# Changing a minibinder against a barstar domain-containing protein

The target is a barstar (barnase inhibitor) domain-containing protein.

Target sequence: MFYKFSLIDAESDLIIGNSSELIGLTGNCIEKMDSEVFHKIILKNFRFNDEFKEYCKKNKTYINNLYLTILNNEGIPIGSYYLILKEPQYYFRSEFSECRIELELIGELLQVAAEEDLAIWEMRRSSLTEKNVWTTLSKEQRIGWIEVARLHYKTSHNSQDQQNGKYYIDTANVTNSSDFFCALGEAINGPGGYYGYDIKSLEDCLCGGFGAAPPFVIYLLNVNSKWKKDISFVQQLKEVFSVRNVALVCN

Starting binder: EIDDERFERLREKIEGFARRLQADPGNEAARQRLERHALAFKLHFARQFPAAPQIVEDAEAVLRQ

Computed backbone of the complex, before any changes:
């Protein structure tokens, strides 16, 4: 049986355990303690990993910072959220339940998920084989699409850049900046790919480490008037690409 | 913009814990909070934000006192 989530120690990369359900990524489950507000995370049907249990028999094990990791249908990590525990947990020579439990964690989420993000994670549990799935999504869901793409990229961590690439964007479906970044991420990095979400993050991507390094060429296909409506975005985009030696070519 | 808000929130926490530790070096709760937040900051922001390496270094310097 494949689990949907893994709990991973951020310092050692040990898998602490797996669960079928994770509640609280939106940050709506809170606990107030000592004039501070903490997030509550609940992992349902949680089982401690056998390797982790064995490690704890032999090693002093303090757990402080955690990856709350999303698994695809094949059990492969596809993204994570980060939790800073309110109180460190010490597991050296602990006794572990053999039954599945409800594990409650109290801490601080580094970032929260929007509801749209959660919906996109469910879509991503099946491998994406085709570009342009994002074109079937609402405006709000496309923002979630990009955020999930960004978190997936961080989890996959690919430092190799293509040099002198040629990338093609069909602008028939591009009406705003979010649409552009959905398309750009897929043009460079394939289905569900990431290459920025705004001008500032695009500039970061152009410094390298995100799949393509300048110089490269972007071909805009089927350019139409809808693309041009956000004059400020288009101007900023052209300037950033020009400064960074990225050619933007209309068909 | 999400990353900018997350960056600023965590920076404010780090600076707050650092001030508490500097005012009272024996405050072990502040020390542990600073250590954990500085680690999270280093892992997630040090490469992405130009100011982040200095923030991490300042936090680590406070922890060493």
């Amino acid at each position: 049986m494949f689990y949907k989530f893994s709990l991973i120690d951020a310092e050692s990369d040990l898998i602490i355990g797996n669960s079928s359900e994770l509640i609280g990524l939106t940050g709506n489950c809170i606990e107030k303690m000592d004039s501070e507000v903490f997030h509550k995370i609940i992992l349902k049907n949680f089982r401690f990993n056998d390797e982790f249990k064995e490690y704890c028999k032999k090693n002093k094990t303090y757990i402080n910072n955690l990856y709350l990791t999303i698994l695809n249908n094949e059990g492969i990590p596809i993204g994570s959220y980060y939790l800073i525990l309110k109180e460190p947990q010490y597991y050296f020579r602990s006794e572990f339940s053999e039954c599945r439990i409800e594990l409650e964690l109290i801490g601080e989420l580094l970032q929260v998920a929007a509801e749209e993000d959660l919906a996109i994670w469910e879509m991503r549990r099946s491998s994406l084989t085709e570009k342009n799935v994002w074109t079937t999504l609402s405006k709000e869901q496309r923002i979630g699409w990009i955020e999930v793409a960004r978190l997936h990229y961080k989890t996959s961590h690919n430092s190799q850049d293509q040099q002198n690439g040629k990338y093609y964007i069909d602008t028939a479906n591009v009406t705003n900046s979010s649409d552009f970044f959905c398309a750009l991420g897929e043009a460079i990095n394939g289905p569900g790919g990431y290459y920025g979400y705004d001008i500032k993050s695009l500039e970061d991507c152009l410094c390298g480490g995100f799949g393509a390094a300048p110089p490269f060429v972007i071909y805009l296909l089927n350019v139409n008037s809808k693309w041009k409506k956000d004059i400020s975005f288009v101007q900023q985009l052209k300037e950033v690409f020009s400064v960074r030696n990225v050619a933007l070519v209309c068909n | 913009e999400i990353d900018d808000e997350r960056f600023e929130r965590l920076r404010e926490k780090i600076e707050g814990f650092a001030r508490r530790l500097q005012a009272d070096p024996g405050n072990e709760a502040a020390r542990q909070r600073l250590e954990r937040h500085a680690l999270a900051f280093k892992l997630h922001f040090a490469r992405q934000f130009p100011a982040a390496p200095q923030i991490v270094e300042d936090a680590e310097a406070v922890l060493r006192q």

All structures and outcomes here are computed rather than measured, so every statement about binding is a prediction.

## Trial 1: H44→R

Problem: In the starting binder, our first parent, H44 on helix 2 rests against target Y82 and L110. What does H44→R do?

Solution: The predicted effect is negative, and the parent stays. The variant cannot be placed on the target with confidence, so there are no new contacts to interpret. A long, positively charged side chain may suit this spot poorly.

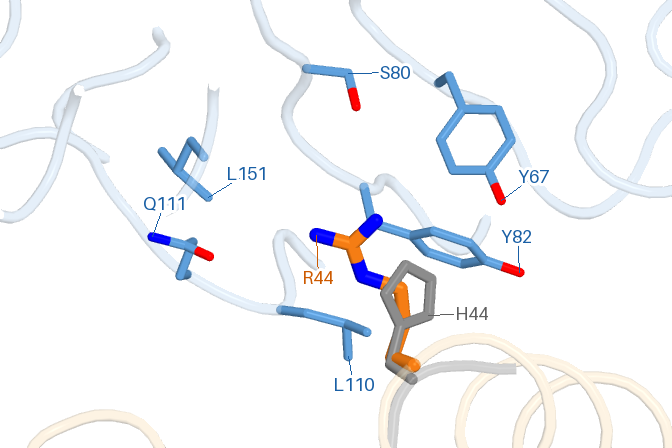
H44→R, with the old side chain in gray, the new one in orange, and target residues including Y82, L110 and Q111 in blue. Dashes in these pictures mark polar contacts in a single prediction; the text goes by what most predictions agree on, which may be fewer bonds.

## Trial 2: L43→F

Problem: Binder L43, on helix 2, also leans on target Y82. How does L43→F fare?

Solution: This variant is expected to be a weaker binder, so leucine remains. No reliable bound arrangement emerges, which leaves the cause uncertain.

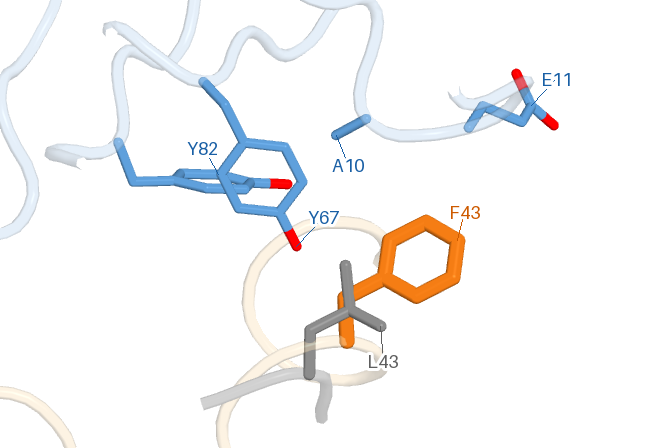
L43→F beside target A10, E11, Y67 and Y82.

## Trial 3: D3→E

Problem: Binder D3, early in helix 1, forms a salt bridge with target R150. What follows from D3→E, which lengthens the side chain but keeps its charge?

Solution: The predicted effect is positive, and E3 joins the parent. The bridge to R150 persists, while binder L10 loses contact with target L110. Glutamate may reach its partner more comfortably, though the contacts alone do not explain the gain.

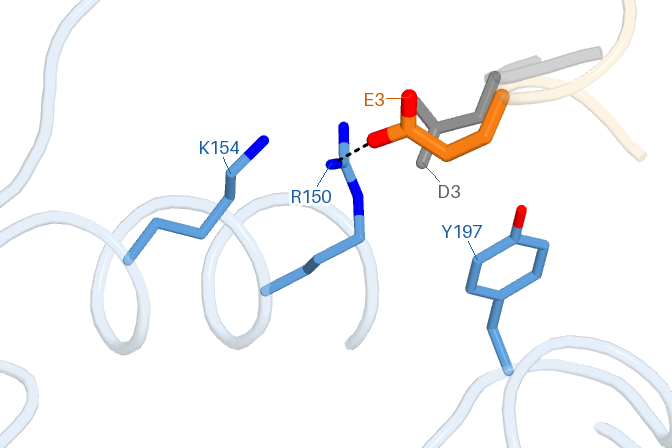
D3→E with target R150, K154 and Y197.

## Trial 4: A29→R

Problem: Binder A29, on helix 2, has no lasting contact with the target. What happens with A29→R?

Solution: The result is expected to be a stronger binder and becomes the parent. R29 forms salt bridges with target E36 and E87. On helix 1, binder K13, F17 and R20 pick up contacts with target S35, E36 and D34 respectively, although binder R36 loses a hydrogen bond to the backbone of target L85. Arginine probably anchors this region by reaching acids that alanine cannot.

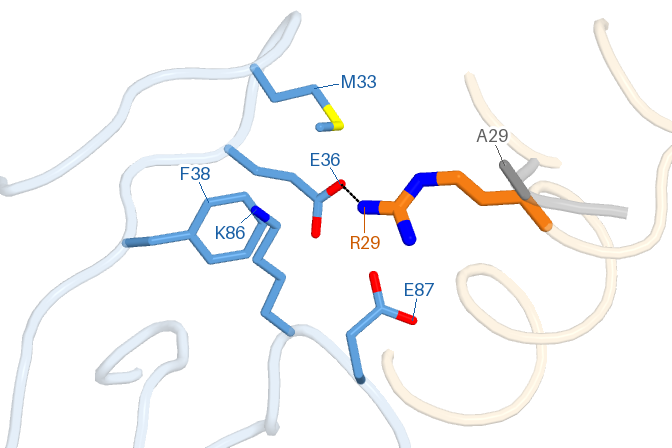
A29→R among target M33, E36, F38, K86 and E87.

## Trial 5: L43→F

Problem: The parent now carries E3 and R29, and its L43 still lies against target Y82. What does L43→F do in this setting?

Solution: The predicted effect is neutral, and the change is dropped. F43 finds no consistent partner, while binder R20 settles against target D34. The improved parent may tolerate the ring better, but phenylalanine offers no advantage in either setting.

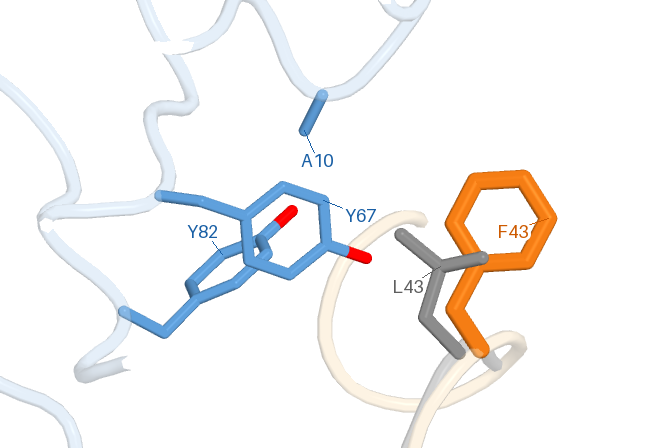
L43→F near target A10, Y67 and Y82.

## Trial 6: E1→S

Problem: E1, in the binder's N-terminal loop, sits near another acid, target D198. How does E1→S compare?

Solution: The change has a positive predicted effect and is carried forward. S1 only grazes target Y197, D198 and K200, and binder R29 loses its bridge to target E36. Relief of repulsion between the two acids is the likeliest benefit.

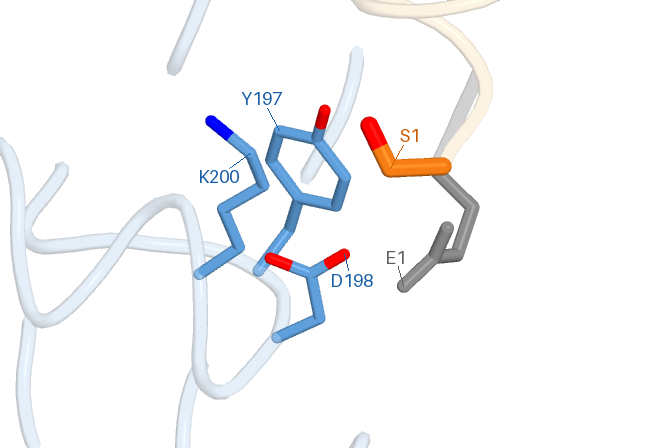
E1→S with target Y197, D198 and K200.

## Trial 7: L43→K

Problem: Binder L43 offers a hydrophobic surface to target Y82. What comes of L43→K?

Solution: The lysine variant is expected to be a stronger binder and takes over as parent. K43 donates a hydrogen bond to the backbone of target A10, and binder L10 regains contact with target L110. The gain plausibly comes from a polar tip that both leucine and phenylalanine lack.

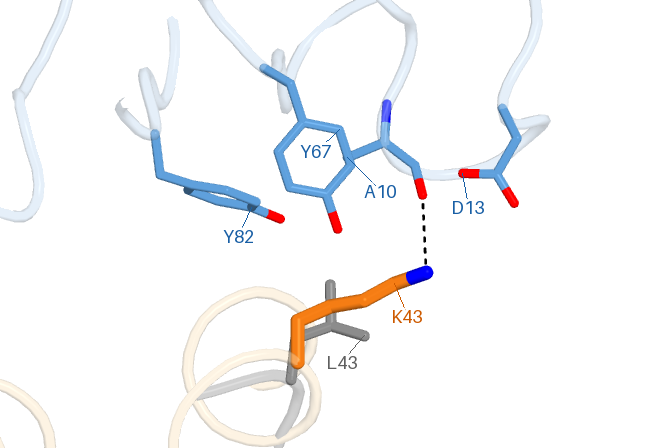
L43→K beside target A10, D13, Y67 and Y82.

## Trial 8: R29→E

Problem: Binder R29 now pairs with target E87 and hydrogen-bonds to the backbone of target K86. What does the charge reversal R29→E do?

Solution: The predicted effect is strongly negative, so arginine stays. E29 makes neither contact and lies near target D34, which likely repels it. Binder K13, F17 and R20 also lose contacts with target S35, E36 and D34. New contacts from binder R9 and R36 apparently cannot compensate.

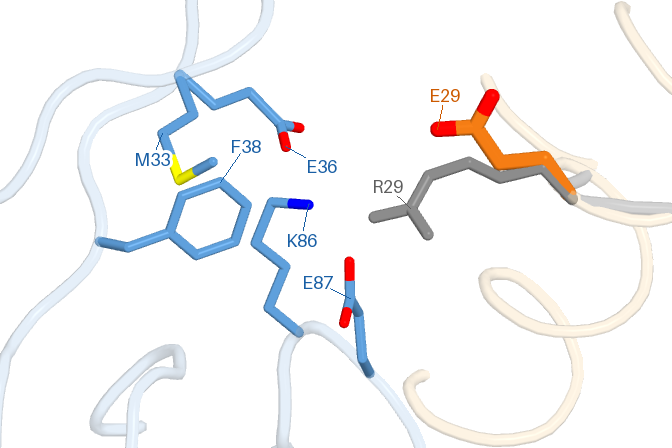
R29→E with target E36, F38, K86 and E87.

## Trial 9: R36→L

Problem: On helix 2, binder R36 forms a salt bridge with target E11, lies along target N64 and N65, and makes a backbone hydrogen bond to N65. How does R36→L fare?

Solution: Predicted binding is about the same, and the parent is retained. L36 gives up the bridge, keeps the other contacts and adds target I84, while binder H37 gains contact with target E36. The extra packing may offset the lost charge pair.

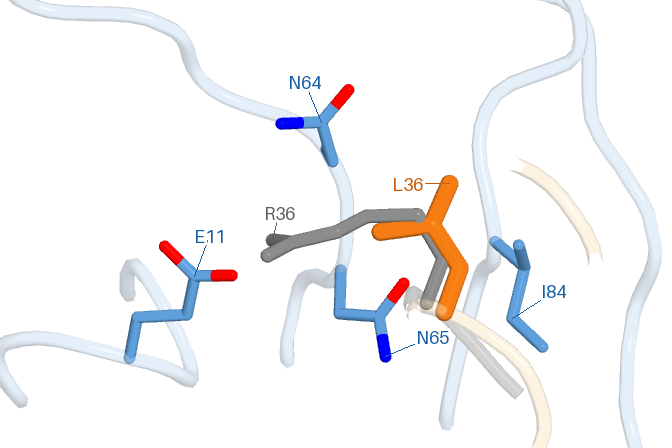
R36→L among target E11, N64, N65 and I84.

## Trial 10: R6→Q

Problem: Binder R6, on helix 1, touches and hydrogen-bonds to target Q111, bridges to target E147, and sits near the like-charged target R150. What follows from R6→Q?

Solution: With a neutral predicted effect, the change is not adopted. Q6 keeps a hydrogen bond to Q111. Losing both an attraction and a repulsion may roughly balance out.

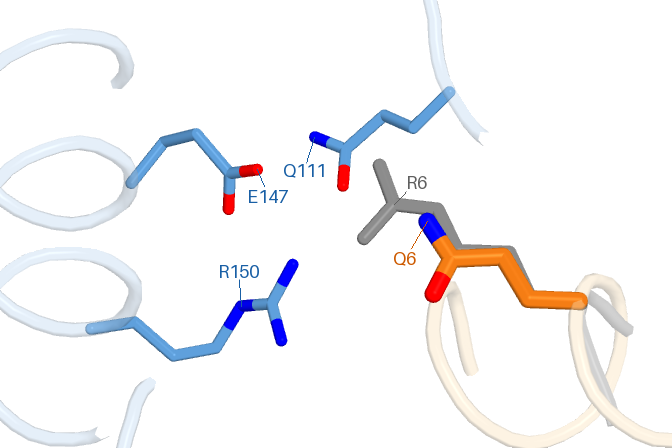
R6→Q with target Q111, E147 and R150.

## Trial 11: S1→Y

Problem: In the current parent, terminal S1 hydrogen-bonds to target Y197. What happens with S1→Y?

Solution: A weaker binder is expected, and serine is kept. Y1 loses the hydrogen bond and merely brushes target K200. The bulky ring probably cannot place its hydroxyl where serine does.

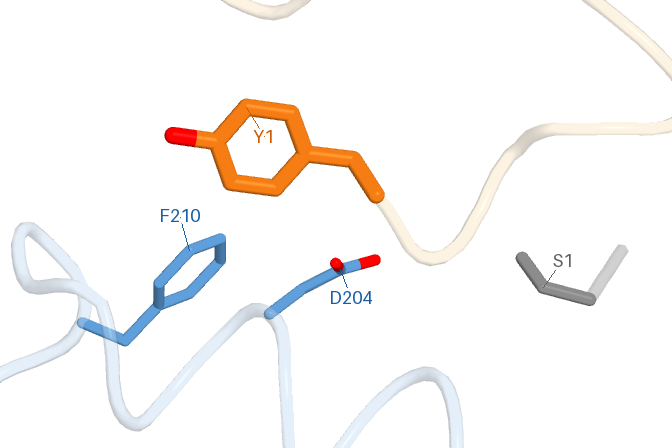
S1→Y with target D204 and F210, the old binder superimposed on the new pose.

## Trial 12: R6→E/A40→P

Problem: Binder R6 contacts target Q111 and E147 near target R150, while binder A40, within helix 2, sits against target Y82. What does R6→E/A40→P do?

Solution: The double variant is expected to be a much weaker binder and is set aside. E6 bridges to R150, and P40 still touches Y82. Among other shifts, binder R29 trades target K86 and E87 for target E36. Proline may distort the helix, since it lacks a backbone NH, but neither change is tested alone.

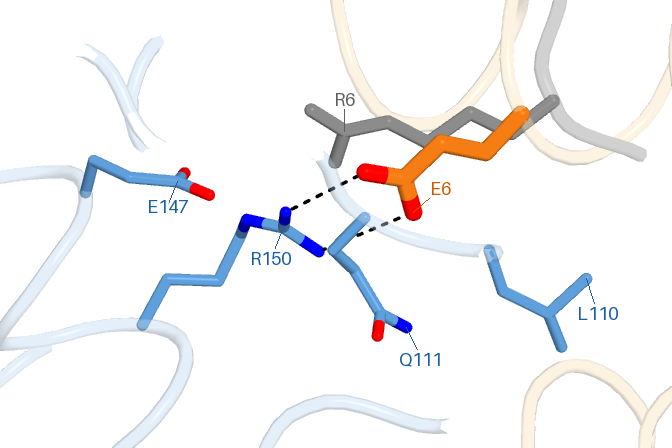
R6→E with target L110, Q111, E147 and R150.

## Trial 13: R33→K

Problem: From helix 2, binder R33 bridges to target E36 and E108 and hydrogen-bonds to the target backbone at L85 and K86. How does R33→K compare?

Solution: Although the charge is preserved, the predicted effect is strongly negative, and R33 stays. Of those partners, K33 holds only E36, and binder L10, F17 and R20 lose contacts too. Arginine's broad guanidinium group seems to link several acceptors in a way that lysine's amine cannot.

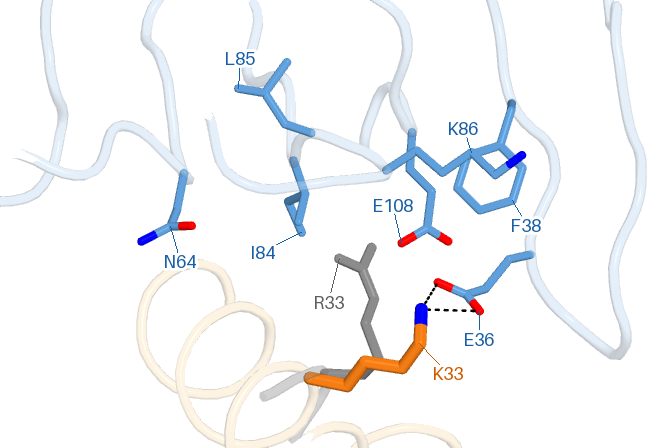
R33→K among target E36, L85, K86 and E108.

## Trial 14: K13→S

Problem: Binder K13, on helix 1, rests on target S35 and forms a salt bridge with target E108. What comes of K13→S?

Solution: This is expected to be a weaker binder, so the parent stands. S13 hardly reaches S35 and loses E108, while binder R29 and R36 rearrange their contacts. Serine likely lacks the length and charge this position needs.

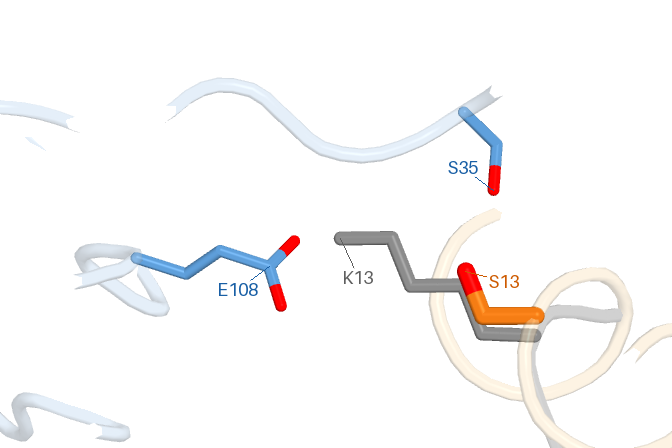
K13→S beside target S35 and E108.

## Trial 15: R29→I

Problem: Binder R29 engages target E87 and the backbone of target K86. What does R29→I, with its branched hydrophobic side chain, do?

Solution: The predicted effect is sharply negative, and the change is discarded. I29 has no stable target partner, and binder R33 also loses its hydrogen bond to K86. Hydrophobic bulk appears to be no substitute for these polar links.

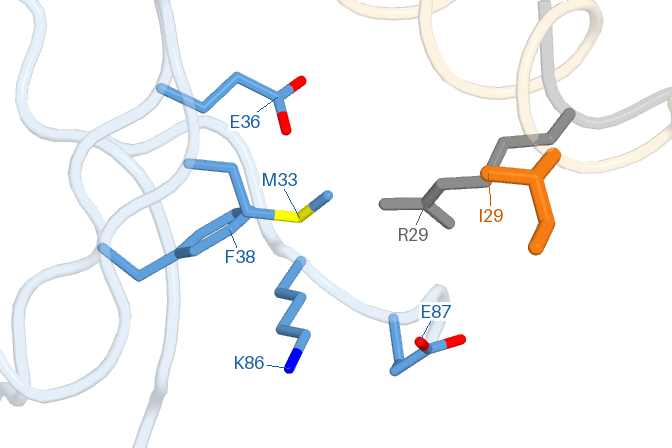
R29→I near target M33, E36, F38, K86 and E87.

## Trial 16: R47→E

Problem: Binder R47, farther along helix 2, makes only glancing contact with target H157. How does R47→E fare?

Solution: Predicted binding is essentially unchanged, and R47 remains. E47 makes no persistent contact, which suggests that this position is too peripheral for its charge to matter much.

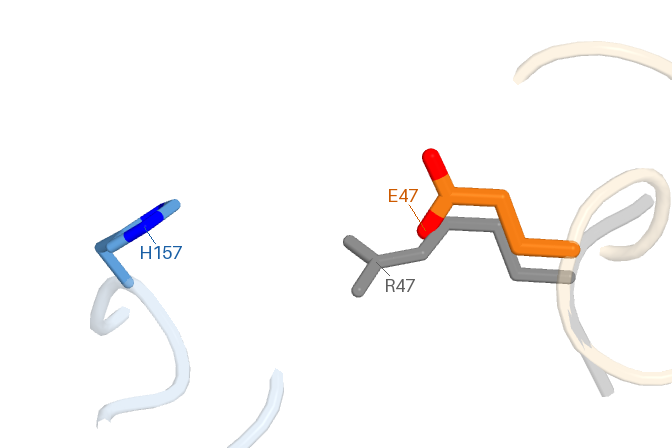
R47→E with target H157.

## Trial 17: R29→A

Problem: The parent's R29 contacts target K86 and E87. What happens when R29→A restores the starting residue?

Solution: A far weaker binder is expected, so arginine is retained. A29 does not hold the target, binder R33 loses its bond to the K86 backbone, and binder R36 shifts from target E11 to target I84, L85 and K86. R29 may therefore help position its neighbors as well as make its own contacts.

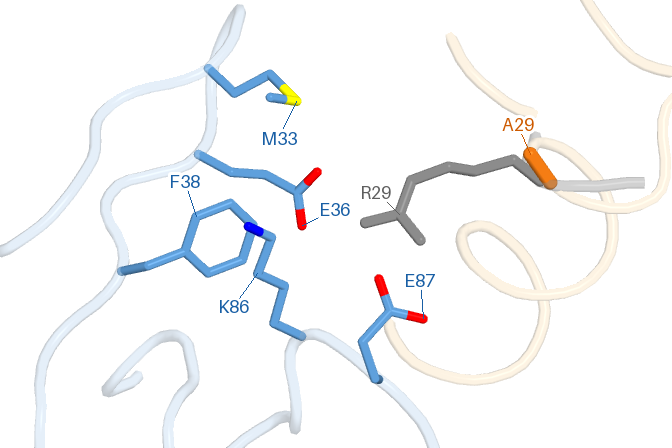
R29→A with target E36, F38, K86 and E87.

## Trial 18: I2→T/H44→E

Problem: Binder I2, in the N-terminal loop, skims target Y197, and binder H44 lies against target Y82 and L110. What follows from I2→T/H44→E?

Solution: Together the changes have a positive predicted effect, and both are kept. T2 still only skims Y197, while E44 preserves histidine's packing and adds a salt bridge to target K154. Binder K43 gains contact with Y82, and binder R6 loses its hydrogen bond to target Q111. The new bridge is a plausible cause, consistent with the setback from arginine here, but the contributions of the two changes cannot be separated.

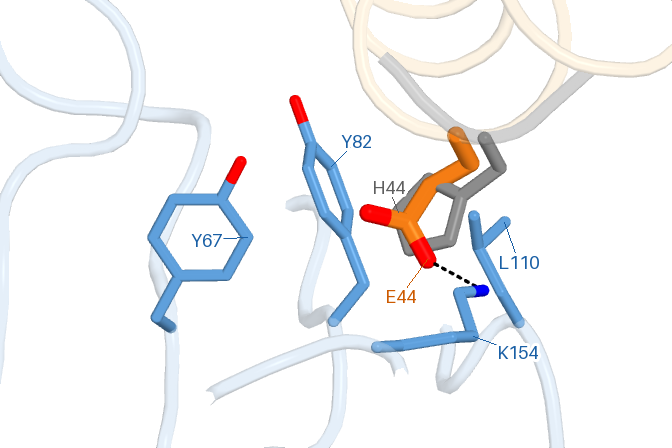
H44→E among target Y67, Y82, L110 and K154.

## The best design

The best variant is that of trial 18, carrying E1→S/I2→T/D3→E/A29→R/L43→K/H44→E. It is expected to be a much stronger binder than the start, and its interface is modeled with confidence.

Final binder: STEDERFERLREKIEGFARRLQADPGNERARQRLERHALAFKKEFARQFPAAPQIVEDAEAVLRQ

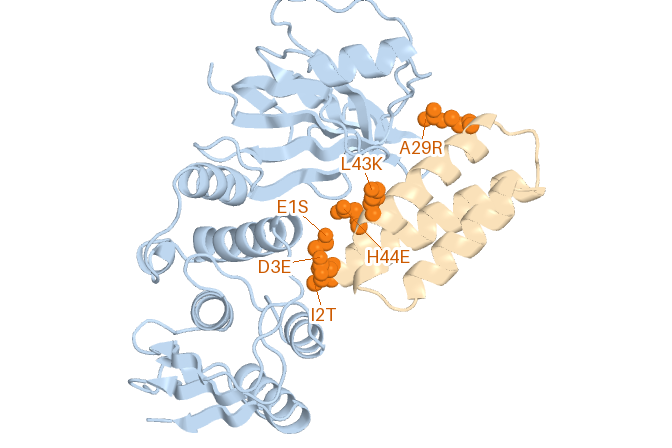
The whole final complex, with the target in pale blue, the binder in pale orange, and side chains that differ from the start as orange spheres.

## What this target wants from a binder

The predictions most clearly favor arginine at binder positions 29 and 33, where it engages target E87 and E36 and the backbone around target K86. They also favor lysine at 13, pairing with target E108, and at 43, reaching the backbone of target A10. Binder H37, L39 and A40 supply packing against target I84, N65 and Y82, though none is varied alone.

Toward the target's basic residues, the favored design presents acids: E3 to target R150, D4 to target K200 and E44 to target K154. Only E3 is supported by an isolated change. At binder position 1, small, neutral serine is preferred to glutamate or tyrosine. There is some latitude elsewhere, since glutamine at 6, leucine at 36 and glutamate at 47 each leave predicted binding about the same.

The predictions argue against replacing binder R29 or R33, even with lysine at 33, and against serine at 13 or arginine at 44. Phenylalanine at 43 brings no benefit, and glutamate at 6 combined with proline at 40 is strongly disfavored.